# Mutating an antibody Fv against a Spiribacter DUF4325 protein

The starting design was an antibody Fv modelled against a largely helical face of a DUF4325 domain-containing protein from Spiribacter. None of these binders was made or assayed; all structures and binding effects are predictions.

Target: MTSAIKPEGSDLASRATGAALRESIEQSARDDGLATVDLSGVQTLAESFADEAFGVLALRHGVDWVVEHVEFHGASEAVLTTIARVIDRRYPVEVA

Starting design: VH: EVQLQESGPSLVKPSQTLSLTCSVTGDGVRSISWSWIRKFPGNKLEYMGYIIYNLLTVYHPSLKSRISITRDTSKNQHYLQLSSVTTEDTATYYCANLVLIYWGEGTLVTVSA VL: DIVLTQSPATLSVTPGDSVSLSCRASQSVSNYLHWYQQKSHESPRLLIKYASTLQSGIPSRFSGSGSGTDFTLSINSVETEDFGMYFCQQDYGVLATFGGGTKLEIK

In silico complex, binder last:
Amino acid sequence: MTSAIKPEGSDLASRATGAALRESIEQSARDDGLATVDLSGVQTLAESFADEAFGVLALRHGVDWVVEHVEFHGASEAVLTTIARVIDRRYPVEVA
Amino acid sequence: EVQLQESGPSLVKPSQTLSLTCSVTGDGVRSISWSWIRKFPGNKLEYMGYIIYNLLTVYHPSLKSRISITRDTSKNQHYLQLSSVTTEDTATYYCANLVLIYWGEGTLVTVSA
Amino acid sequence: DIVLTQSPATLSVTPGDSVSLSCRASQSVSNYLHWYQQKSHESPRLLIKYASTLQSGIPSRFSGSGSGTDFTLSINSVETEDFGMYFCQQDYGVLATFGGGTKLEIK
Repeated sequence: MTSAIKPEGSDLASRATGAALRESIEQSARDDGLATVDLSGVQTLAESFADEAFGVLALRHGVDWVVEHVEFHGASEAVLTTIARVIDRRYPVEVA
Repeated sequence: EVQLQESGPSLVKPSQTLSLTCSVTGDGVRSISWSWIRKFPGNKLEYMGYIIYNLLTVYHPSLKSRISITRDTSKNQHYLQLSSVTTEDTATYYCANLVLIYWGEGTLVTVSA
Repeated sequence: DIVLTQSPATLSVTPGDSVSLSCRASQSVSNYLHWYQQKSHESPRLLIKYASTLQSGIPSRFSGSGSGTDFTLSINSVETEDFGMYFCQQDYGVLATFGGGTKLEIK
């Protein structure tokens, strides 16, 4: 059973911590075939963090890979919308 | 490239339900979210709502009681249903991705008796 | 609702003129303000994202400026293919909204 990845803090804003989350997602997908990301404590999600964690993820692996290997848990409407926006802004104008 | 195409009736009677389909083709479906927008006579644009994968739908508050946006992943299609239409719903309807980079060609829907 | 007010409603110019189009937001949208062009019988086309970033493939005569509530689209030396409607759009909030548009027409 995969353990959920829960980013620290309720206000996620830095690209460095976004990159760390992306790397954890990639490792969990590699090890377990699925990454579960627990966003239930997140109050604010900066687009810079979201882009580094999820936008770059989609750029590296493709959107289909993200849909197949990443589950989101507990995310608010605003947080899910921000994630979807950063993914869409990279597709298809940015290629790895 | 991604290509979007709206299809459905061009004429709908008042009180009926407007049903439109957006078909997505091209180099795989790379977006997890899709939108519907309409342009009224007089060039006013309205963002009607969007669907994020199977997780979330968000609708314009003025439409919330009569709009439904759904998807069929196996067909790469997204659907708009707008119930109880009036002549005020006459518009050109577009599908697009969430951030409005890729747009369908648009389809004019006239609501008239 | 975040209301975007565009001015002027219509701008009549001769090719070669330089013009500026205004978009004012009812509350701050930071830099989440985007500009679209729509020509007759076409779908909208993204010109400027994030207030000032030129979209790939858009001619450099287009530029954007502003942040917060006051934004400007500038066209340096208007060309005949530039005539049409111009819309601003914000997605700072969960639901995006559009301005009422500016029609750029030949004098």

Numbering is sequential along each chain. Binder residues carry a VH or VL label, and unlabelled residues are the target's.

The Fv straddled the helix running from E77 to R89. CDR-H2 covered E77, L80, T81 and A84, while CDR-H1 and CDR-H3 hydrogen-bonded to D88 and reached the loop at Y91 and P92. CDR-L3 gathered around R85, and VL Y50 and VL D91 held R89.

## Variant 1: VL D91K, VL Y92F, VL L95E

VL D91 formed a salt bridge with R89 and a backbone hydrogen bond with R85, which VL Y92 and VL L95 only grazed. The set was predicted to be very harmful. No reliable pose emerged, but replacing an acid with lysine beside these arginines plausibly turned attraction into repulsion.

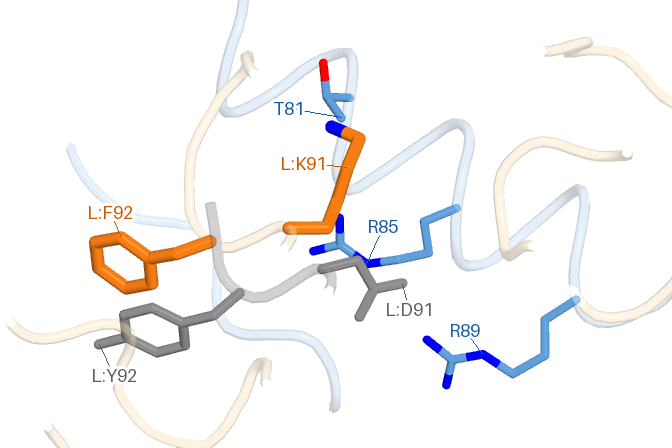
VL D91K and VL Y92F near T81, R85 and R89, with old side chains gray, new ones orange and target residues blue. Only one of the repeated predictions is pictured each time, with dashes for its possible hydrogen bonds; the text follows the consensus of the predictions, so the two can differ.

## Variant 2: VL V94I

VL V94 rested against E77 and A78 and bonded to R85 through its backbone. Isoleucine was predicted to be harmless, though no gain. It kept E77 and R85 but lost A78, and VH V58 left E77. The R85 bond probably survived because it did not involve the side chain.

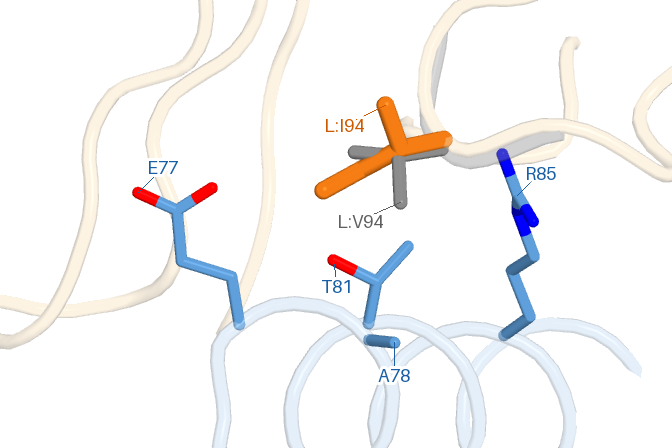
VL V94I beside E77, A78, T81 and R85.

## Variant 3: VH Y53S, VH L55V, VL Y50F

VH Y53 touched V67, VH L55 touched L80, and VL Y50 hydrogen-bonded to E47 and R89. Predicted binding hardly moved. VH S53 had no stable partner, VH V55 merely brushed L80, and VL F50 lay against R89 without hydrogen bonds, suggesting that the ring mattered more than the hydroxyl.

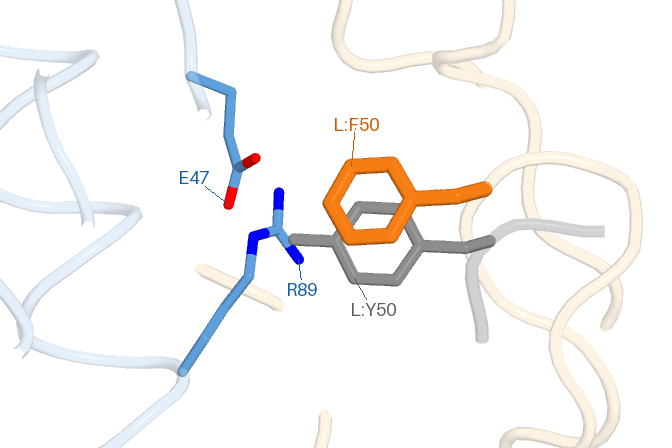
VL Y50F with E47 and R89.

## Variant 4: VH S33P, VH V58G, VL A96P

VH S33 hydrogen-bonded to D88, VH V58 met E77, and VL A96 skimmed R85. These mutations were predicted to do severe harm, and the complex could not be modelled confidently. Proline lacks both serine's hydroxyl and a backbone NH, so lost bonding or distorted loops may have contributed.

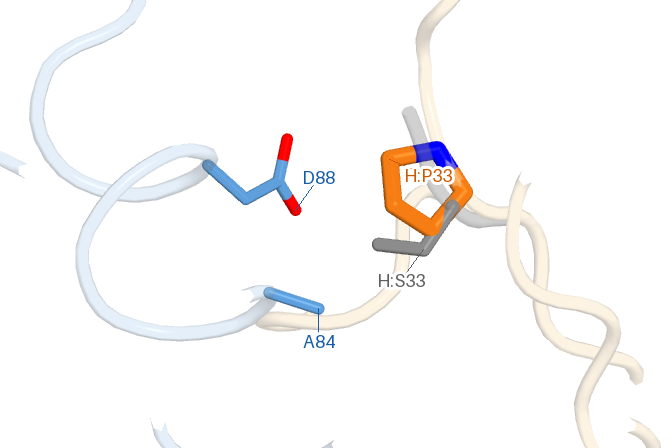
VH S33P near A84 and D88.

## Variant 5: VH R30K, VH Y53F, VL A96S

VH R30 made a backbone bond to Y91, VH Y53 lay on V67, and VL A96 scarcely reached R85. The combination was predicted to be neutral. VH K30 added D64 and VH F53 added F72, gains perhaps offset by VH L55 leaving L80.

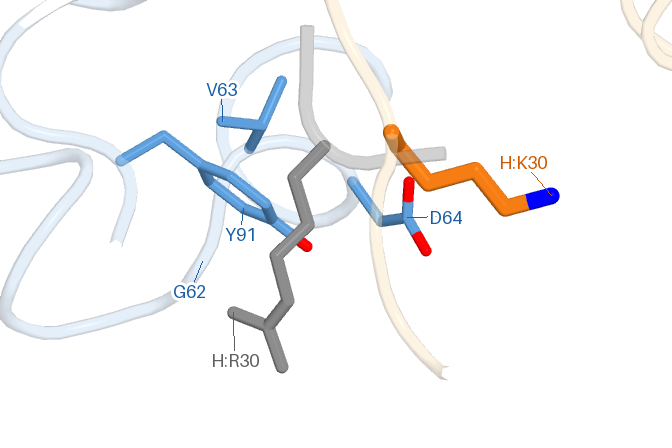
VH R30K among G62, V63, D64 and Y91.

## Variant 6: VH G28E, VL Y32V, VL D91E

The VH G28 backbone bonded to Y91, VL Y32 leaned on E47, and VL D91 engaged R85 and R89. Together the mutations were predicted to be helpful, and this variant replaced the starting design as the current lead.

VL E91 kept the arginine contacts, while VH E28 had no steady partner and VL V32 only grazed E47. VH N97, VH L98 and VH V99 all gained contacts with D88. The longer acid at VL 91 may have let CDR-H3 settle closer, but no mutation was isolated.

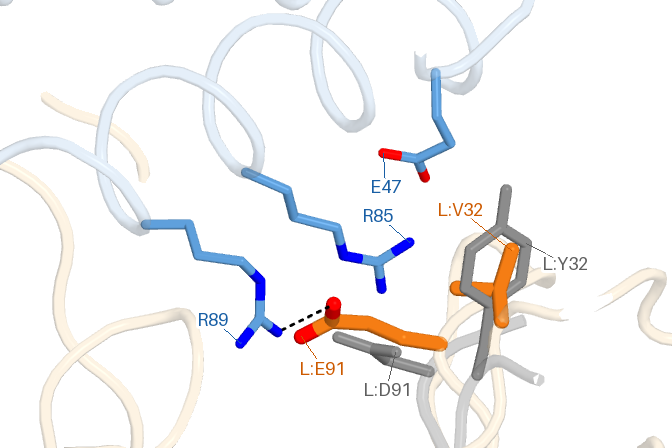
VL D91E and VL Y32V with E47, R85 and R89.

## Variant 7: VH V29T

VH V29 touched Y91 and P92, with a backbone bond to Y91. Threonine was predicted to make no real difference and was not kept. It lost P92 but preserved the Y91 interactions, probably because its branched shape resembles valine's.

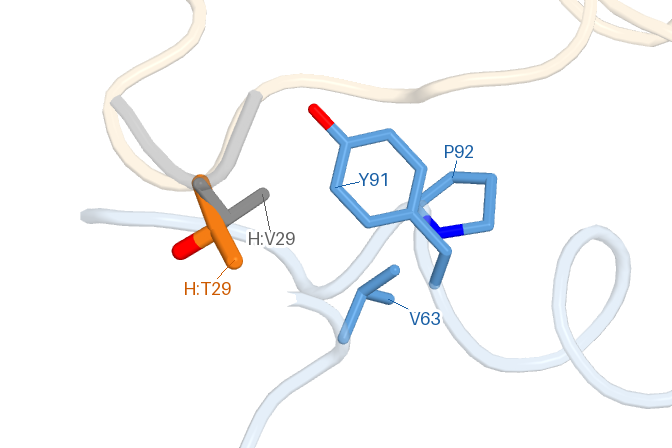
VH V29T beside V63, Y91 and P92.

## Variant 8: VH I32Q, VH I101R, VL Y50L

In the current lead, VH I32 touched V63, VH I101 brushed R89, and VL Y50 covered and hydrogen-bonded to R89. The prediction was that these changes were harmful. VH Q32 disengaged, VH R101 and VL L50 made only glancing contacts, and VH N97 and VH L98 lost their bonds to D88. A looser hold on D88 and R89 was a likely cause.

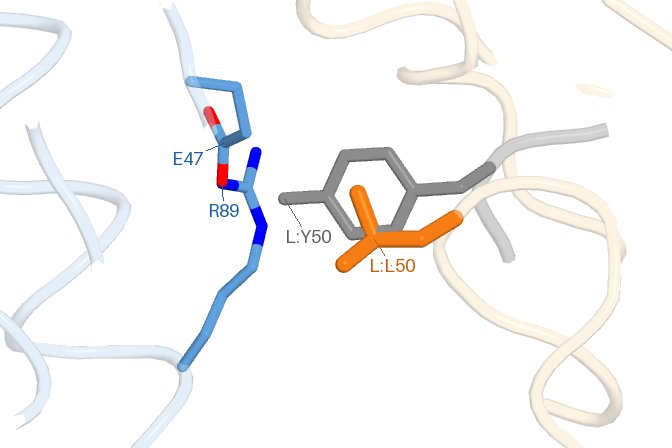
VL Y50L near E47 and R89.

## Variant 9: VH Y102I

VH Y102 sat against P92. This mutation alone was predicted to be very harmful, leaving no trustworthy pose. Aromatic rings stack well on proline, and branched isoleucine may have failed to replace that contact or to support the base of CDR-H3.

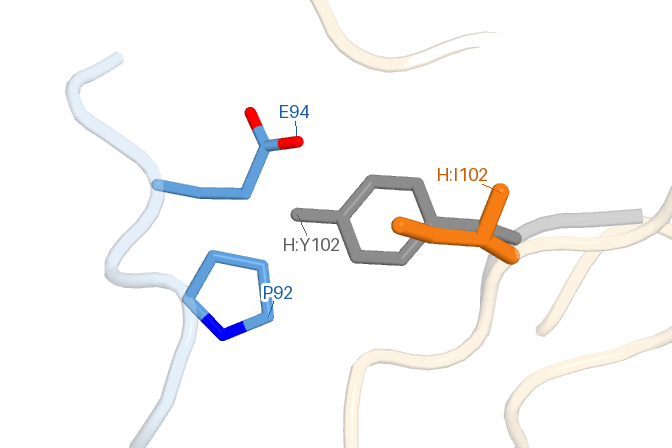
VH Y102I laid onto the earlier design's pose, near P92 and E94.

## Variant 10: VH V29F, VH L56P, VL Y50L

VH V29 contacted Y91 and P92, VH L56 met E77, and VL Y50 held R89. Harm was predicted for this set. VH F29 touched V63 and Y91 without the backbone bond, VH P56 hardly reached E77, and VL L50 traded R89 for E47. As in variant 8, leucine seemed a poor cover for arginine's flat guanidinium group, though it was never tried alone.

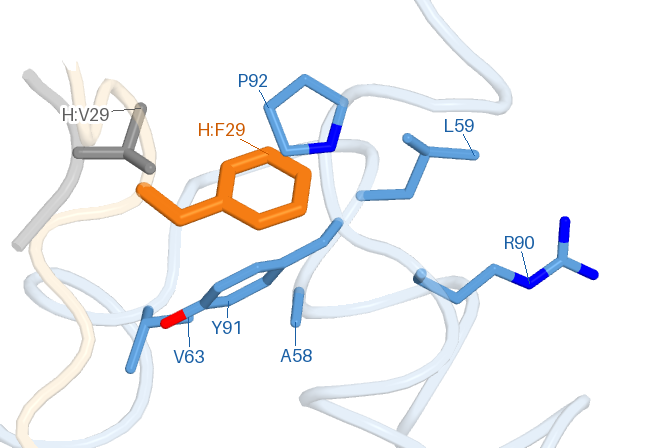
VH V29F among A58, L59, V63, R90, Y91 and P92.

## Variant 11: VH L98A

VH L98 lay across A84, R85 and D88, bonding to D88 through its backbone. Truncation was predicted to be harmless, and the current lead stayed. Alanine made no lasting contact, but VH I32 picked up A84 and I87 and VH R30 settled against Y91, which may have compensated.

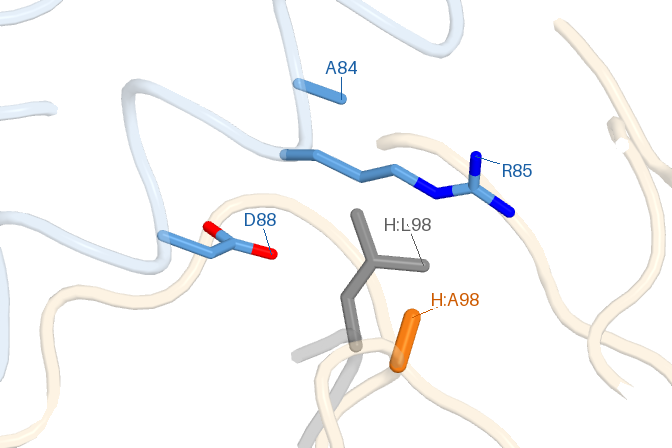
VH L98A with A84, R85 and D88.

## Variant 12: VL G93V

VL G93 bonded to R85 through its backbone. Valine was predicted to be neutral and was not carried forward. The bond persisted, suggesting that this turn did not require glycine.

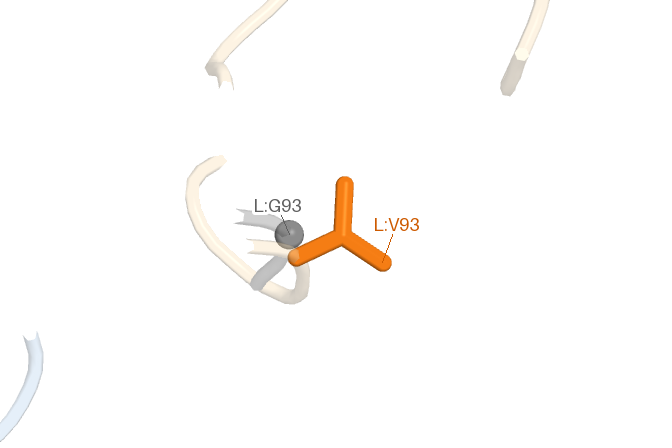
VL G93V, with no target residue close enough to draw.

## Variant 13: VH V29T, VH Y53F, VH L55G

VH V29 engaged Y91 and P92, VH Y53 touched V67, and VH L55 by now had no stable contact. This variant was predicted to be helpful and became the current lead.

VH F53 nestled among V67, F72, I83 and A84, a nonpolar patch suited to a ring without a hydroxyl. VH T29 only skimmed Y91, while new backbone bonds joined VH D27 to Y91 and VH S31 to D64. Neither VH V29T alone nor VH Y53F in variant 5 had brought a gain, so flexibility from VH G55 may have helped the ring seat more deeply.

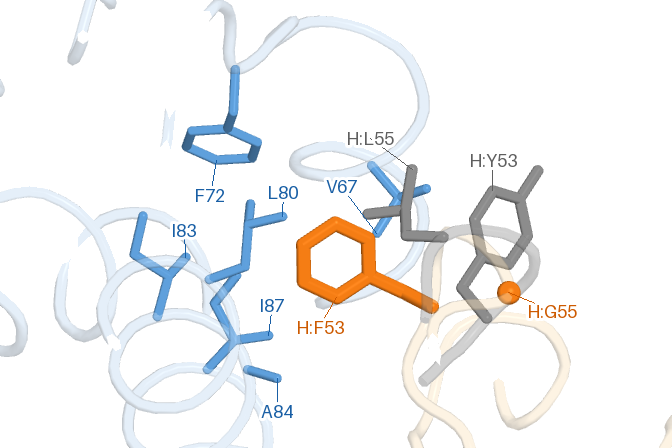
VH Y53F and VH L55G with V67, F72, L80, I83, A84 and I87.

## Variant 14: VH I32G

VH I32 now pressed against D88 and Y91. Removing its side chain was predicted to be helpful, making this the current lead. VH G32 only brushed Y91, and some CDR-H1 bonds were lost, but VH E28 reached G62 and hydrogen-bonded to the backbone of V63 and D64. Glycine probably let the loop bring that carboxylate to the start of a helix, where exposed NH groups welcome an acid.

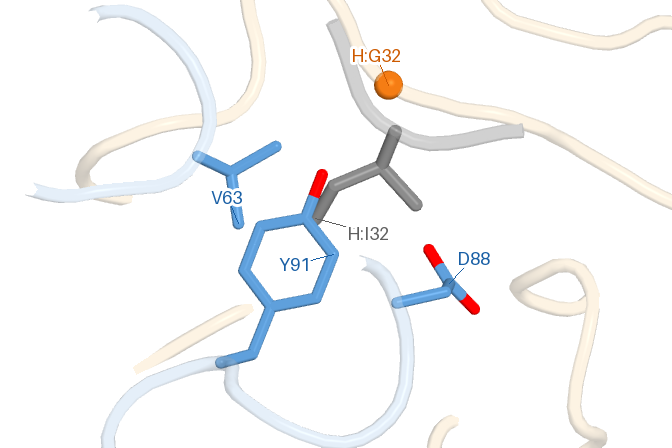
VH I32G near V63, D88 and Y91.

## Variant 15: VH I52M, VH N97H, VL Y50W

VH I52 rested on L80 and A84, VH N97 hydrogen-bonded to D88, and VL Y50 bonded to E47 and R89. The set was predicted to be strongly harmful. With no dependable pose, the cause remained unclear, although longer or bulkier side chains could have crowded the central helix.

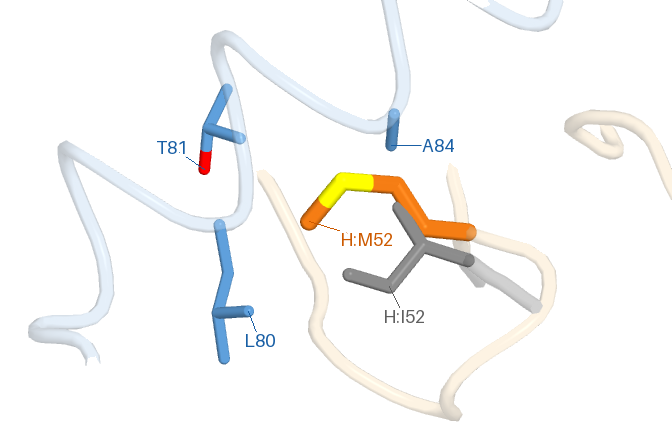
VH I52M beside L80, T81 and A84.

## Variant 16: VH S31Y, VH I52W, VL G93E

VH S31 contacted D64 and V67, VH I52 touched L80 and A84, and VL G93 bonded to R85. The predicted effect was very harmful. The new residues kept those contacts, but VH E28 lost its hold on G62 and the V63 and D64 backbone. Added bulk may have displaced CDR-H1.

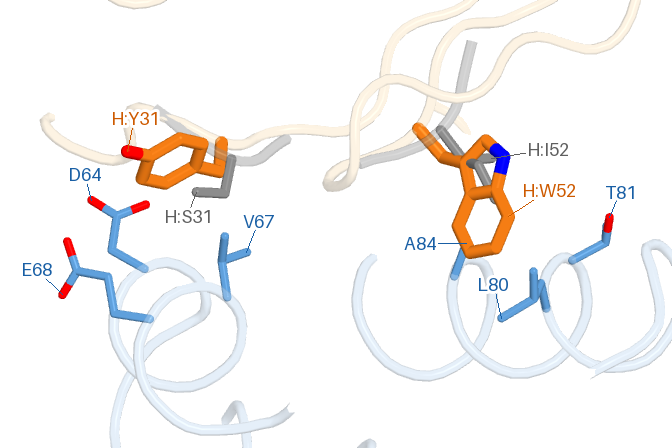
VH S31Y and VH I52W with D64, V67, E68, L80, T81 and A84.

## Variant 17: VH R30Y, VH L98D, VH V99Y

VH R30 formed salt bridges with D64 and E68, while VH L98 and VH V99 together covered A84, R85, D88 and R89. Severe harm was predicted, and no convincing pose remained. Lost salt bridges, an acid beside D88 and crowding at VH 99 were all possible causes.

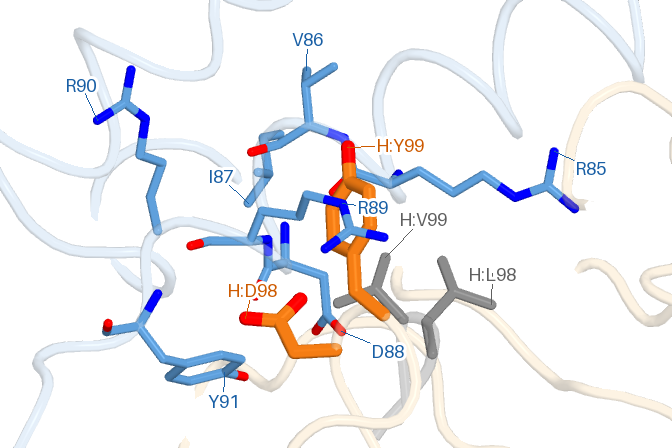
VH V99Y and VH L98D laid onto the earlier design's pose, along R85 to Y91.

## The final design

Variant 14 was the best overall, with a confidently modelled interface and far better predicted binding than the start. It carried VH G28E, VH V29T, VH I32G, VH Y53F, VH L55G, VL Y32V and VL D91E.

Final design: VH: EVQLQESGPSLVKPSQTLSLTCSVTGDETRSGSWSWIRKFPGNKLEYMGYIIFNGLTVYHPSLKSRISITRDTSKNQHYLQLSSVTTEDTATYYCANLVLIYWGEGTLVTVSA VL: DIVLTQSPATLSVTPGDSVSLSCRASQSVSNVLHWYQQKSHESPRLLIKYASTLQSGIPSRFSGSGSGTDFTLSINSVETEDFGMYFCQQEYGVLATFGGGTKLEIK

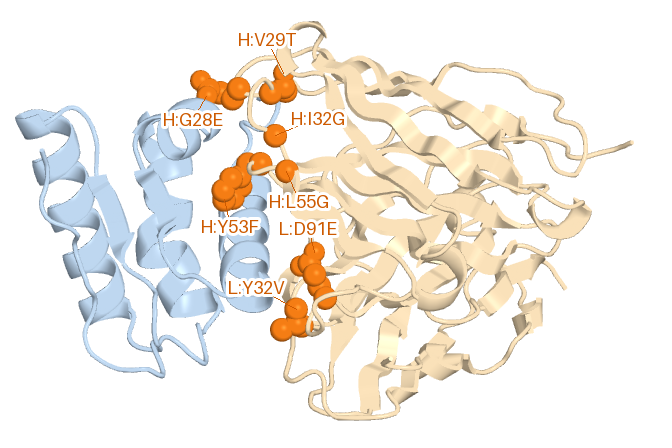
The final complex, with the target pale blue, the binder pale orange and side chains that differ from the start as orange spheres.

## What this target wants

The predictions favored a polar grip on the central helix: an acid at VL 91 and tyrosine or phenylalanine at VL 50 for R89, CDR-L3 backbone bonds for R85, and VH N97 with the CDR-H3 backbone for D88. Around it, they favored VH F53 in the patch at V67 and F72, the moderately sized VH I52 on L80 and A84, and VH Y102 beside P92. Glycine at VH 32 suited a loop that brought VH E28 to the V63 and D64 backbone and VH R30 to D64 and E68.

The clearest change to avoid was VH Y102I. Other warnings came only from combined mutations: lysine at VL 91, aspartate at VH 98, leucine or tryptophan at VL 50, prolines in the contact loops, and extra bulk at VH 31, VH 52 or VH 99.